# Editing a minibinder against a Rhodococcus Clp protease N-terminal domain protein

The target is a Clp protease N-terminal domain-containing protein from Rhodococcus.

Target sequence: MQRPHPMGATVFERFTDQARRTVVLASETARAHHHDYLGTEHILLGLIREDDGAAARALESFDVSEAVIDSRLTTGYGEPARSGHIPFNRHARRILEQSLREPSLLGHERIGTEQILLALVDDRESTGARLLGEVLPVDFDQLRQHILREGTSKGYPQSWGWSRHTSPTSG

Starting minibinder: MTLEELIEELMKAFIKEAEKRGFVLDEKEKEKLREYLREALEDVAKGDEDEEDIEFTMDLSADTYIWQLILKR

Co-folded model of the target and the binder:
């Protein structure tokens, strides 16, 4: 029996709606590619396709588009994807589980798309991280700093270069 | 606990979670959720996952399916 499962609540209660939609979009992506598994490459595309999320905005800032990543995925010829459940592979489960276990780096109680993206890039041997690294024009540390600097849904981090009070000039 | 009993407990938990968010599943949607959970559990049973991974995977699968239904509305 898994121990961290809250009584009467789903494990994903802490996820934002955008983060939950990311996983749905990942499942649809795996189905569209006729894969019988859901991996981190599908989660990456789900992050991009969830365009209301902070992860999509960050990736767009570096010209990482759905088309660029999708063109690098294999397509499973000869069989349609399963019409029902598509199992997560070990890497996909790991990054989702890791995003739940770590406090929000941005001070949020909820797990957003940016936390999923940060967990994805930490799993450097996964297919999603490899594909992202092939097209991203900066390294993963720079991507991380960009995400942290943008502050996202709750404001800006205190350590984000603000040794004195300054307001951003545009909204 | 039997497979069907686990599925029914998961059904109850996730239907209640959907209701908390303002989404009441109709009987056809509930039946589809049941079928989805059965498939997910069968897939997990084929793997070599430990108990903690199984529960996480089932929660992930149920949440994903409920959100698929919500998004289609």
């Amino acid at each position: 029996m898994q121990r961290p499962h809250p009584m009467g609540a789903t494990v994903f209660e802490r996820f934002t709606d955008q983060a939950r939609r990311t996983v749905v979009l990942a499942s649809e992506t795996a189905r569209a590619h006729h894969h019988d598994y859901l991996g981190t490459e599908h989660i990456l595309l789900g992050l991009i396709r969830e365009d209301d999320g902070a992860a999509a905005r960050a990736l767009e800032s570096f010209d990482v588009s759905e088309a660029v990543i999708d063109s690098r995925l294999t397509t499973g010829y000869g069989e349609p994807a399963r019409s029902g459940h598509i199992p997560f592979n070990r890497h996909a489960r790991r990054i989702l589980e890791q995003s739940l276990r770590e406090p929000s780096l941005l001070g949020h109680e909820r797990i957003g798309t940016e936390q999923i993206l940060l967990a994805l890039v930490d799993d450097r041997e996964s297919t999603g991280a490899r594909l992202l690294g092939e097209v991203l024009p900066v390294d993963f540390d720079q991507l991380r700093q960009h995400i942290l600097r943008e502050g996202t849904s709750k404001g800006y981090p205190q350590s984000w270069g603000w040794s004195r009070h300054t307001s951003p000039t545009s909204g | 606990m039997t497979l069907e009993e686990l599925i029914e407990e998961l059904m109850k938990a996730f239907i209640k979670e959907a209701e908390k968010r303002g989404f009441v599943l109709d009987e056809k949607e509930k039946e589809k959720l049941r079928e989805y959970l059965r498939e997910a559990l069968e897939d997990v049973a084929k793997g070599d996952e430990d108990e903690e991974d199984i529960e996480f995977t089932m929660d992930l699968s149920a949440d994903t399916y409920i959100w698929q239904l919500i998004l289609k509305r």

All structures and binding effects here are computed predictions, not experimental measurements.

## Helices 1 and 2 and the target's His85 loop

What does Phe14Tyr+Asp43Leu do to the binder? The mutant ranks lower than the parent sequence. In helix 2, leucine still rests against the target's His85 and Pro87, but cannot make aspartate's salt bridge to Arg82 or hydrogen bond to His85. In helix 1, Tyr14 only grazes the target's Thr10, where phenylalanine packed. Either edit could be responsible.

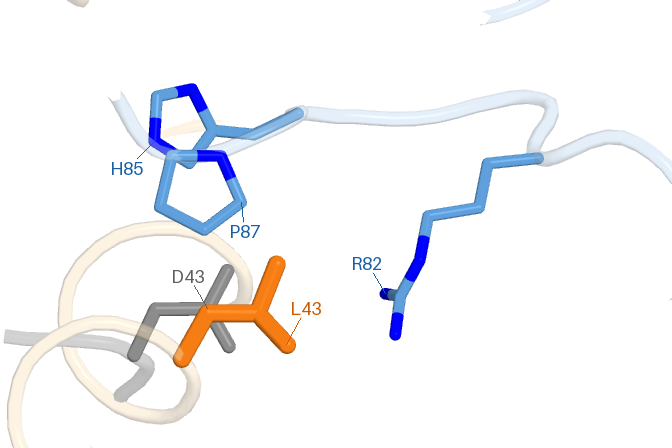
Asp43Leu beside Arg82, His85 and Pro87, with the old side chain gray, the new one orange and target residues blue. Each close-up shows one of several predicted models, with close polar atoms joined by dashes; only those that persist from model to model count as bonds in the text.

How does Ala40Gly fare? It underperforms in silico. Without its methyl group, this helix 2 residue almost loses touch with the target's His85, and the binder shifts position. Glycine also favors helices less than alanine does, which may contribute.

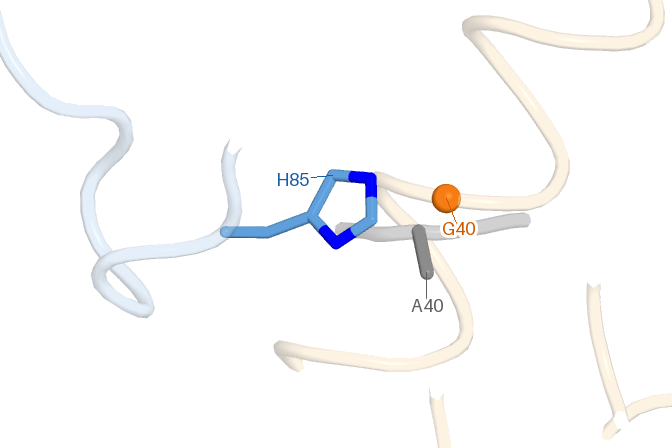
Ala40Gly next to the target's His85.

What about an aromatic ring, with Glu39Phe? The mutant scores far below the parent sequence. Glu39, in helix 2, hydrogen-bonds to the backbone of the target's His85, which a phenylalanine side chain cannot do. The model finds no reliable placement for the binder, so that explanation remains an inference.

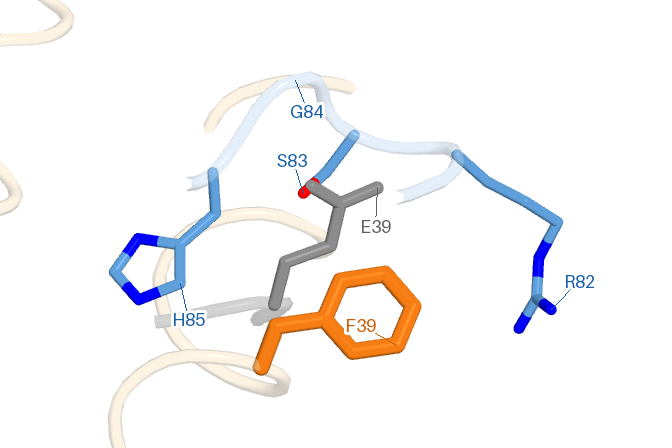
Glu39Phe by target residues Arg82, Ser83, Gly84 and His85.

## Helix 3 and its neighbors

Is Phe56Met a useful exchange? By the model, it is less likely to bind. The original ring, on helix 3, lies against the target's Val11, Phe12, Arg93, Leu96, Glu97 and Leu100. Flexible methionine may fill that broad site less well, though the mutant's position is too uncertain to tell.

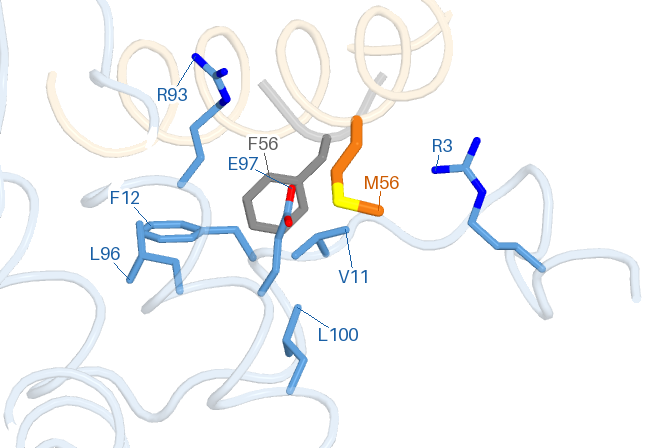
Phe56Met among target residues including Val11, Phe12, Leu96 and Leu100.

What happens with Asp43His+Gln68Lys? The pair ranks far lower and leaves no dependable complex. Histidine removes the negative charge that paired with the target's Arg82, while lysine adds a charge where helix 3 meets the target's hydrophobic Val24. Their effects cannot be separated.

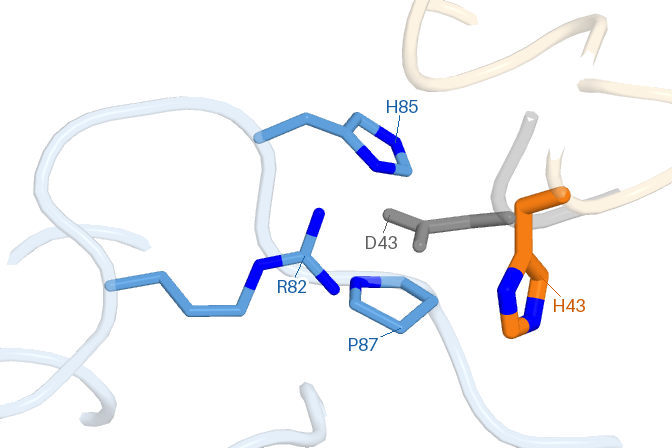
Asp43His, overlaid on the earlier design's pose, near the target's Arg82, His85 and Pro87.

Does removing one carbon with Ile66Val matter? The modelled interaction gets stronger, and this mutant becomes the parent sequence. Neither side chain at this helix 3 position has a lasting contact with the target, and the binder's Asp43 stops packing against His85. The contacts do not explain the gain.

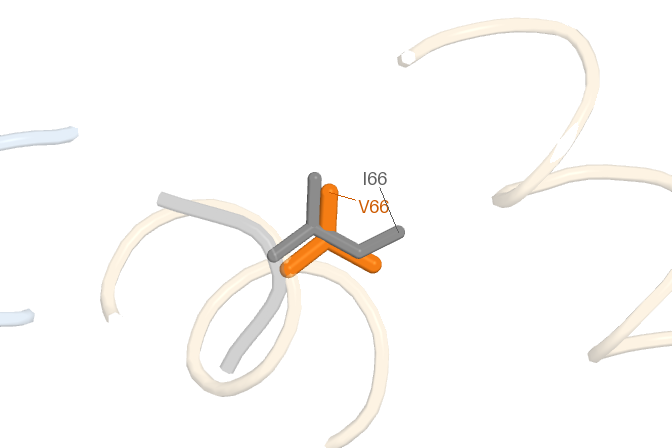
Ile66Val, with no target residue close enough to be drawn.

What does Leu60Ala bring? It scores below the new parent sequence. Leucine reaches from helix 3 into a hydrophobic cluster of the target's Phe12, Phe88 and Leu96. Alanine keeps both phenylalanines but loses Leu96, probably leaving the site underfilled despite added contacts at the binder's Asp43 and Thr64.

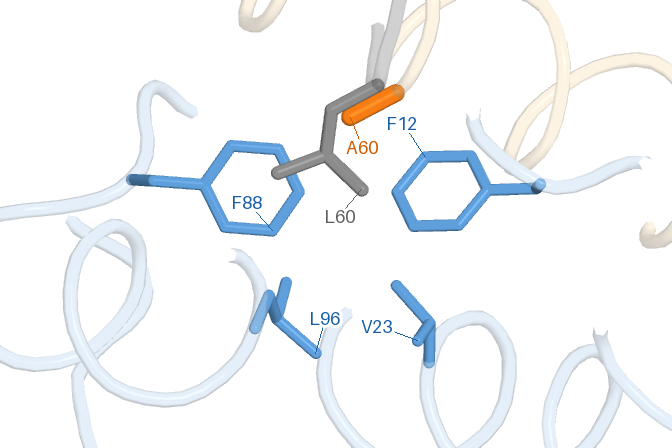
Leu60Ala facing the target's Phe12, Val23, Phe88 and Leu96.

How does a smaller ring do, in Tyr36His? It underperforms the parent sequence in silico. From helix 2, tyrosine covers the target's Ser83, Gly84 and His85, whereas histidine touches only His85. The reduced coverage of the loop plausibly explains the drop.

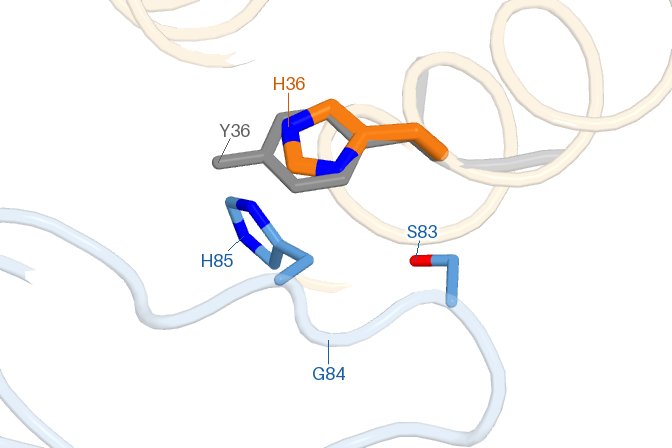
Tyr36His beside the target's Ser83, Gly84 and His85.

Where does Glu17Asn+Leu60Arg land? It ranks far lower, and the model cannot settle on a binding arrangement. Asparagine gives up helix 1's salt bridge to the target's Arg20, and arginine brings a charge to the hydrophobic site Leu60 filled. Burying a charge is usually costly, but neither edit is tested alone.

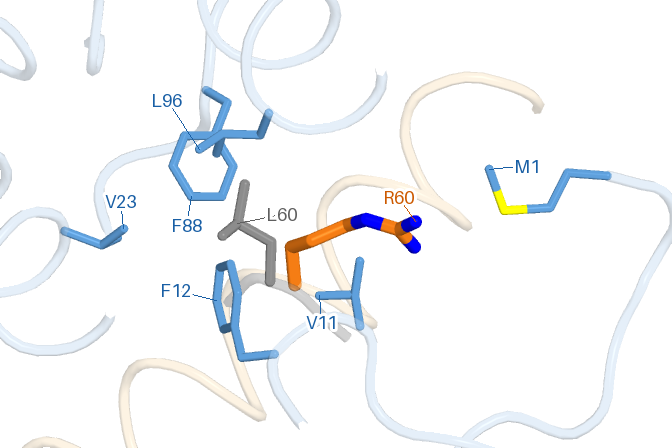
Leu60Arg with target residues including Phe12, Val23, Phe88 and Leu96.

What does Gln68Leu change? The modelled interaction gets weaker. Both side chains rest on the target's Val24, and the binder's Thr64 now touches it too. Leucine looks like a natural partner for valine, so the contacts offer no clear reason for the decline.

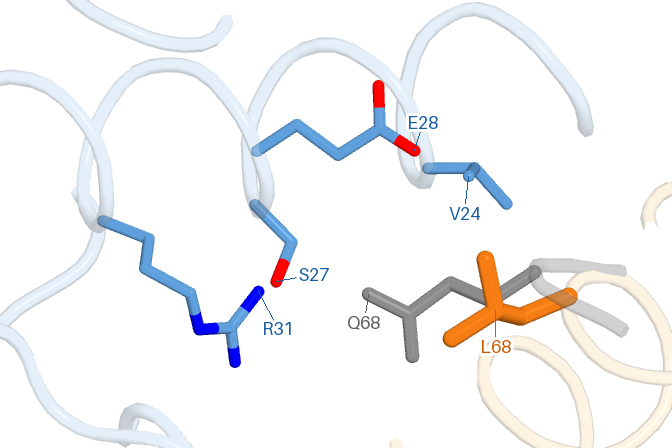
Gln68Leu near the target's Val24, Ser27, Glu28 and Arg31.

What comes of reversing a charge with Asp53Arg? The mutant is much less likely to bind, by the model, and has no trustworthy placement. Asp53, on helix 3, sits near the target's like-charged Glu97, so arginine might seem a better match. However, the target's Arg93 is also nearby and may repel it.

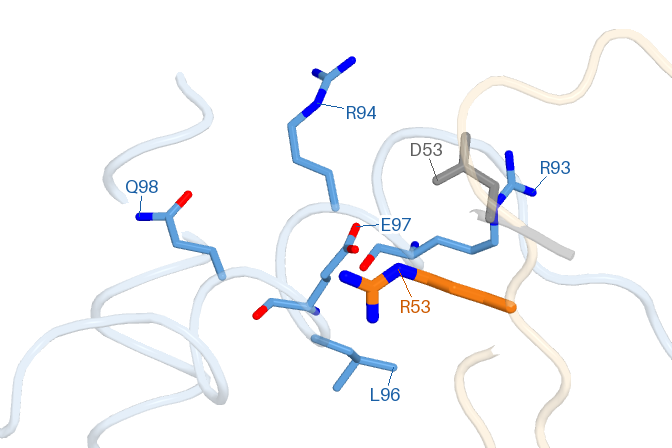
Asp53Arg, overlaid on the earlier design's pose, near the target's Arg93, Arg94 and Glu97.

And Thr64Asn? It ranks about level with the parent sequence, which stays unchanged. Asparagine keeps helix 3's contact with the target's Val23 and adds hydrogen bonds to Ser27 and the Val24 backbone. Elsewhere, helix 2 trades contacts at the target's Ser83 for others at Arg82 and His85. The new bonds may only repay the cost of shedding water.

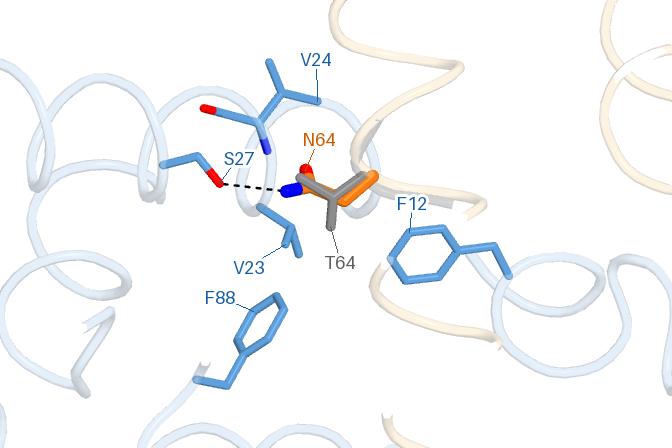
Thr64Asn alongside the target's Val23, Val24 and Ser27.

## Across the three helices

How does Phe14Tyr do by itself? It scores above the parent sequence and is carried forward alongside Ile66Val. Both rings pack against the target's Thr10, so the contacts do not show what the hydroxyl adds. The result suggests that Asp43Leu drove the earlier pair's decline, although that mutant still had Ile66.

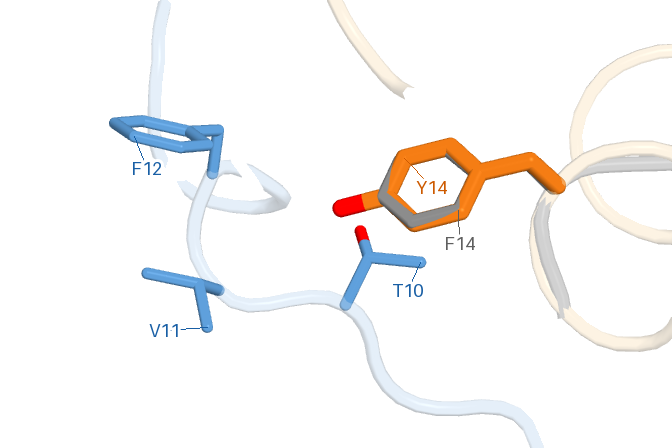
Phe14Tyr beside the target's Thr10, Val11 and Phe12.

What follows from Leu10Ala+Glu51Asp? This mutant ranks lower. Neither position, in helices 1 and 3 respectively, holds a persistent target contact before or after, and the binder's Tyr14 even gains a hydrogen bond to the target's Val11 backbone. The shorter side chains may affect the binder's own fold, but the contacts leave the cause open.

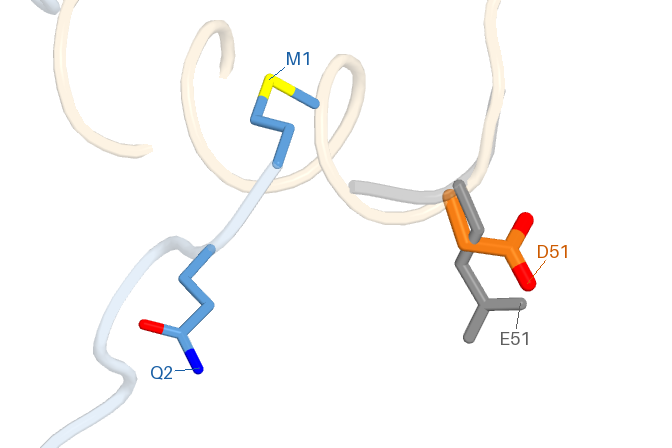
Glu51Asp near the target's Met1 and Gln2.

How is Ala40Arg+Leu60Pro received? It underperforms by a wide margin in silico, with no convincing complex. Arginine puts a long, charged chain where alanine fitted against the target's His85. Proline removes leucine's hydrophobic reach and may distort helix 3. Either could be disruptive.

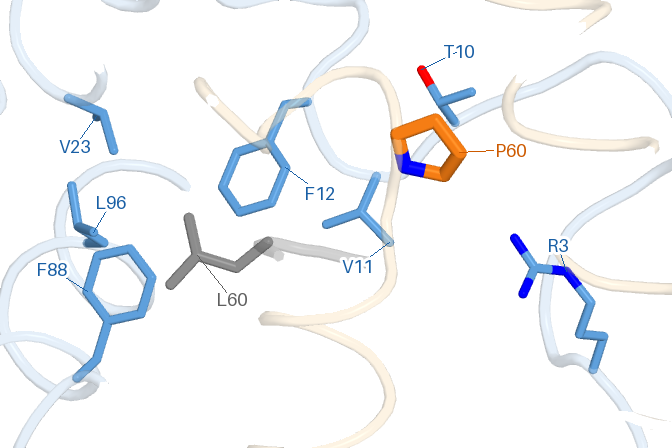
Leu60Pro, overlaid on the earlier design's pose, near target residues including Phe12, Phe88 and Leu96.

What about Glu51Val+Asp59Pro, both in helix 3? The mutant scores far below the parent sequence, and its position on the target is unresolved. Glu51 had no regular partner, while Asp59 lay against the target's Val11. Proline lacks the backbone hydrogen a helix needs, making it the likelier culprit, though valine is also a poor helix former.

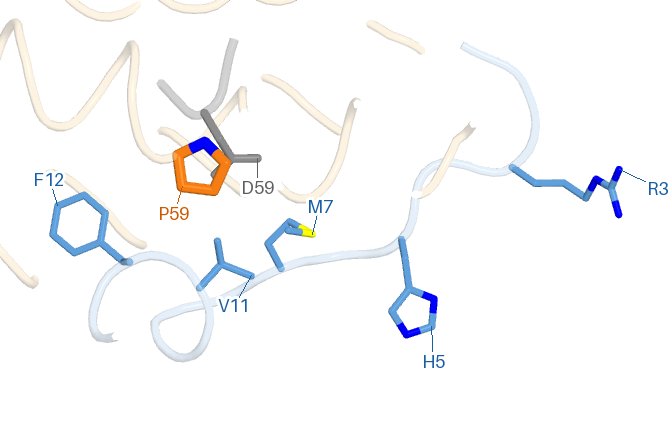
Asp59Pro near target residues including Met7, Val11 and Phe12.

How does Glu39Met compare? The modelled interaction weakens. In this parent sequence, glutamate hydrogen-bonds to both the side chain and backbone of the target's Ser83. Methionine merely leans on that serine, and the binder's Glu35 loses contact with it. As with Glu39Phe, a nonpolar side chain seems poorly suited to this loop.

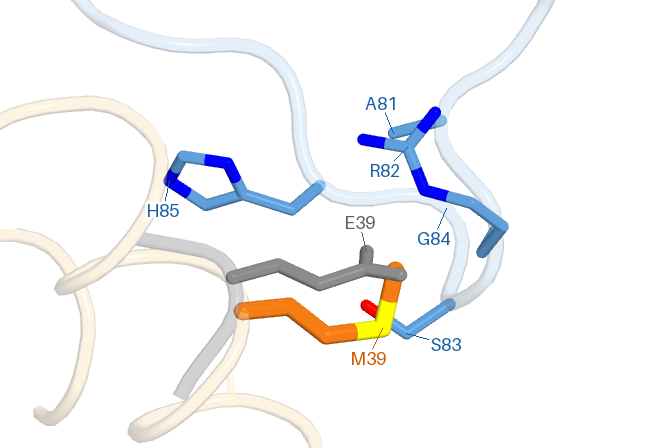
Glu39Met along the target's loop from Ala81 to His85.

What is the effect of Glu17Val+Asp63Met? The mutant ranks far higher and becomes the parent sequence. Both original residues formed salt bridges with the target's Arg20. Now Val17, in helix 1, packs against the target's Phe12, while Met63, in helix 3, keeps its Phe12 contact and also packs on Val11, Phe15, Arg20 and Val23.

The binder shifts, bringing its Tyr14 and Arg21 onto Phe12 and pairing its Lys20 with the target's Glu13, while helix 2 loses some loop contacts. Broader hydrophobic packing appears to outweigh the lost salt bridges, but neither edit can take the credit alone.

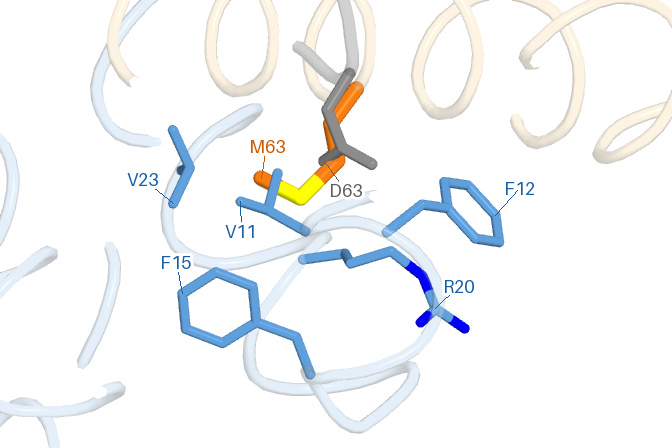
Asp63Met among the target's Val11, Phe12, Phe15, Arg20 and Val23.

## The whole interface

The best design combines Phe14Tyr+Glu17Val+Asp63Met+Ile66Val. It ranks far above the starting design, and its interface is predicted with confidence.

Final sequence: MTLEELIEELMKAYIKVAEKRGFVLDEKEKEKLREYLREALEDVAKGDEDEEDIEFTMDLSAMTYVWQLILKR

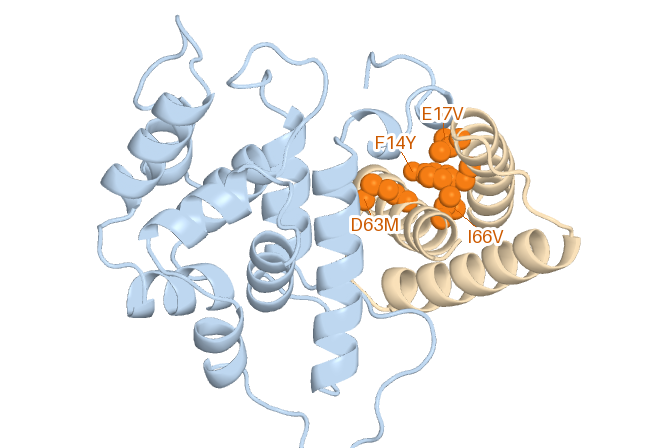
The final complex, with the target pale blue, the binder pale orange and side chains that differ from the start as orange spheres.

The predictions favor hydrophobic coverage around the target's Phe12, supplied by the binder's Tyr14, Val17, Met63 and Trp67. Helix 3 extends that surface, with an aromatic ring at 56 against the target's Val11 and Leu100, and leucine at 60 against Phe88 and Leu96. Valine is preferred to isoleucine at binder position 66, and glutamine to leucine at 68, for unclear reasons.

Along the target's Arg82 to Pro87 loop, the model favors a more polar partner: a large tyrosine ring at binder position 36, hydrogen-bonding glutamate at 39, compact alanine at 40 and, probably, aspartate at 43 to engage Arg82 and His85.

The predictions argue against nonpolar replacements at binder position 39, smaller side chains at 36, 40, 56 or 60, and arginine at 53. Proline within helix 3 and a charge at 60 also look risky, though both appear only in paired edits.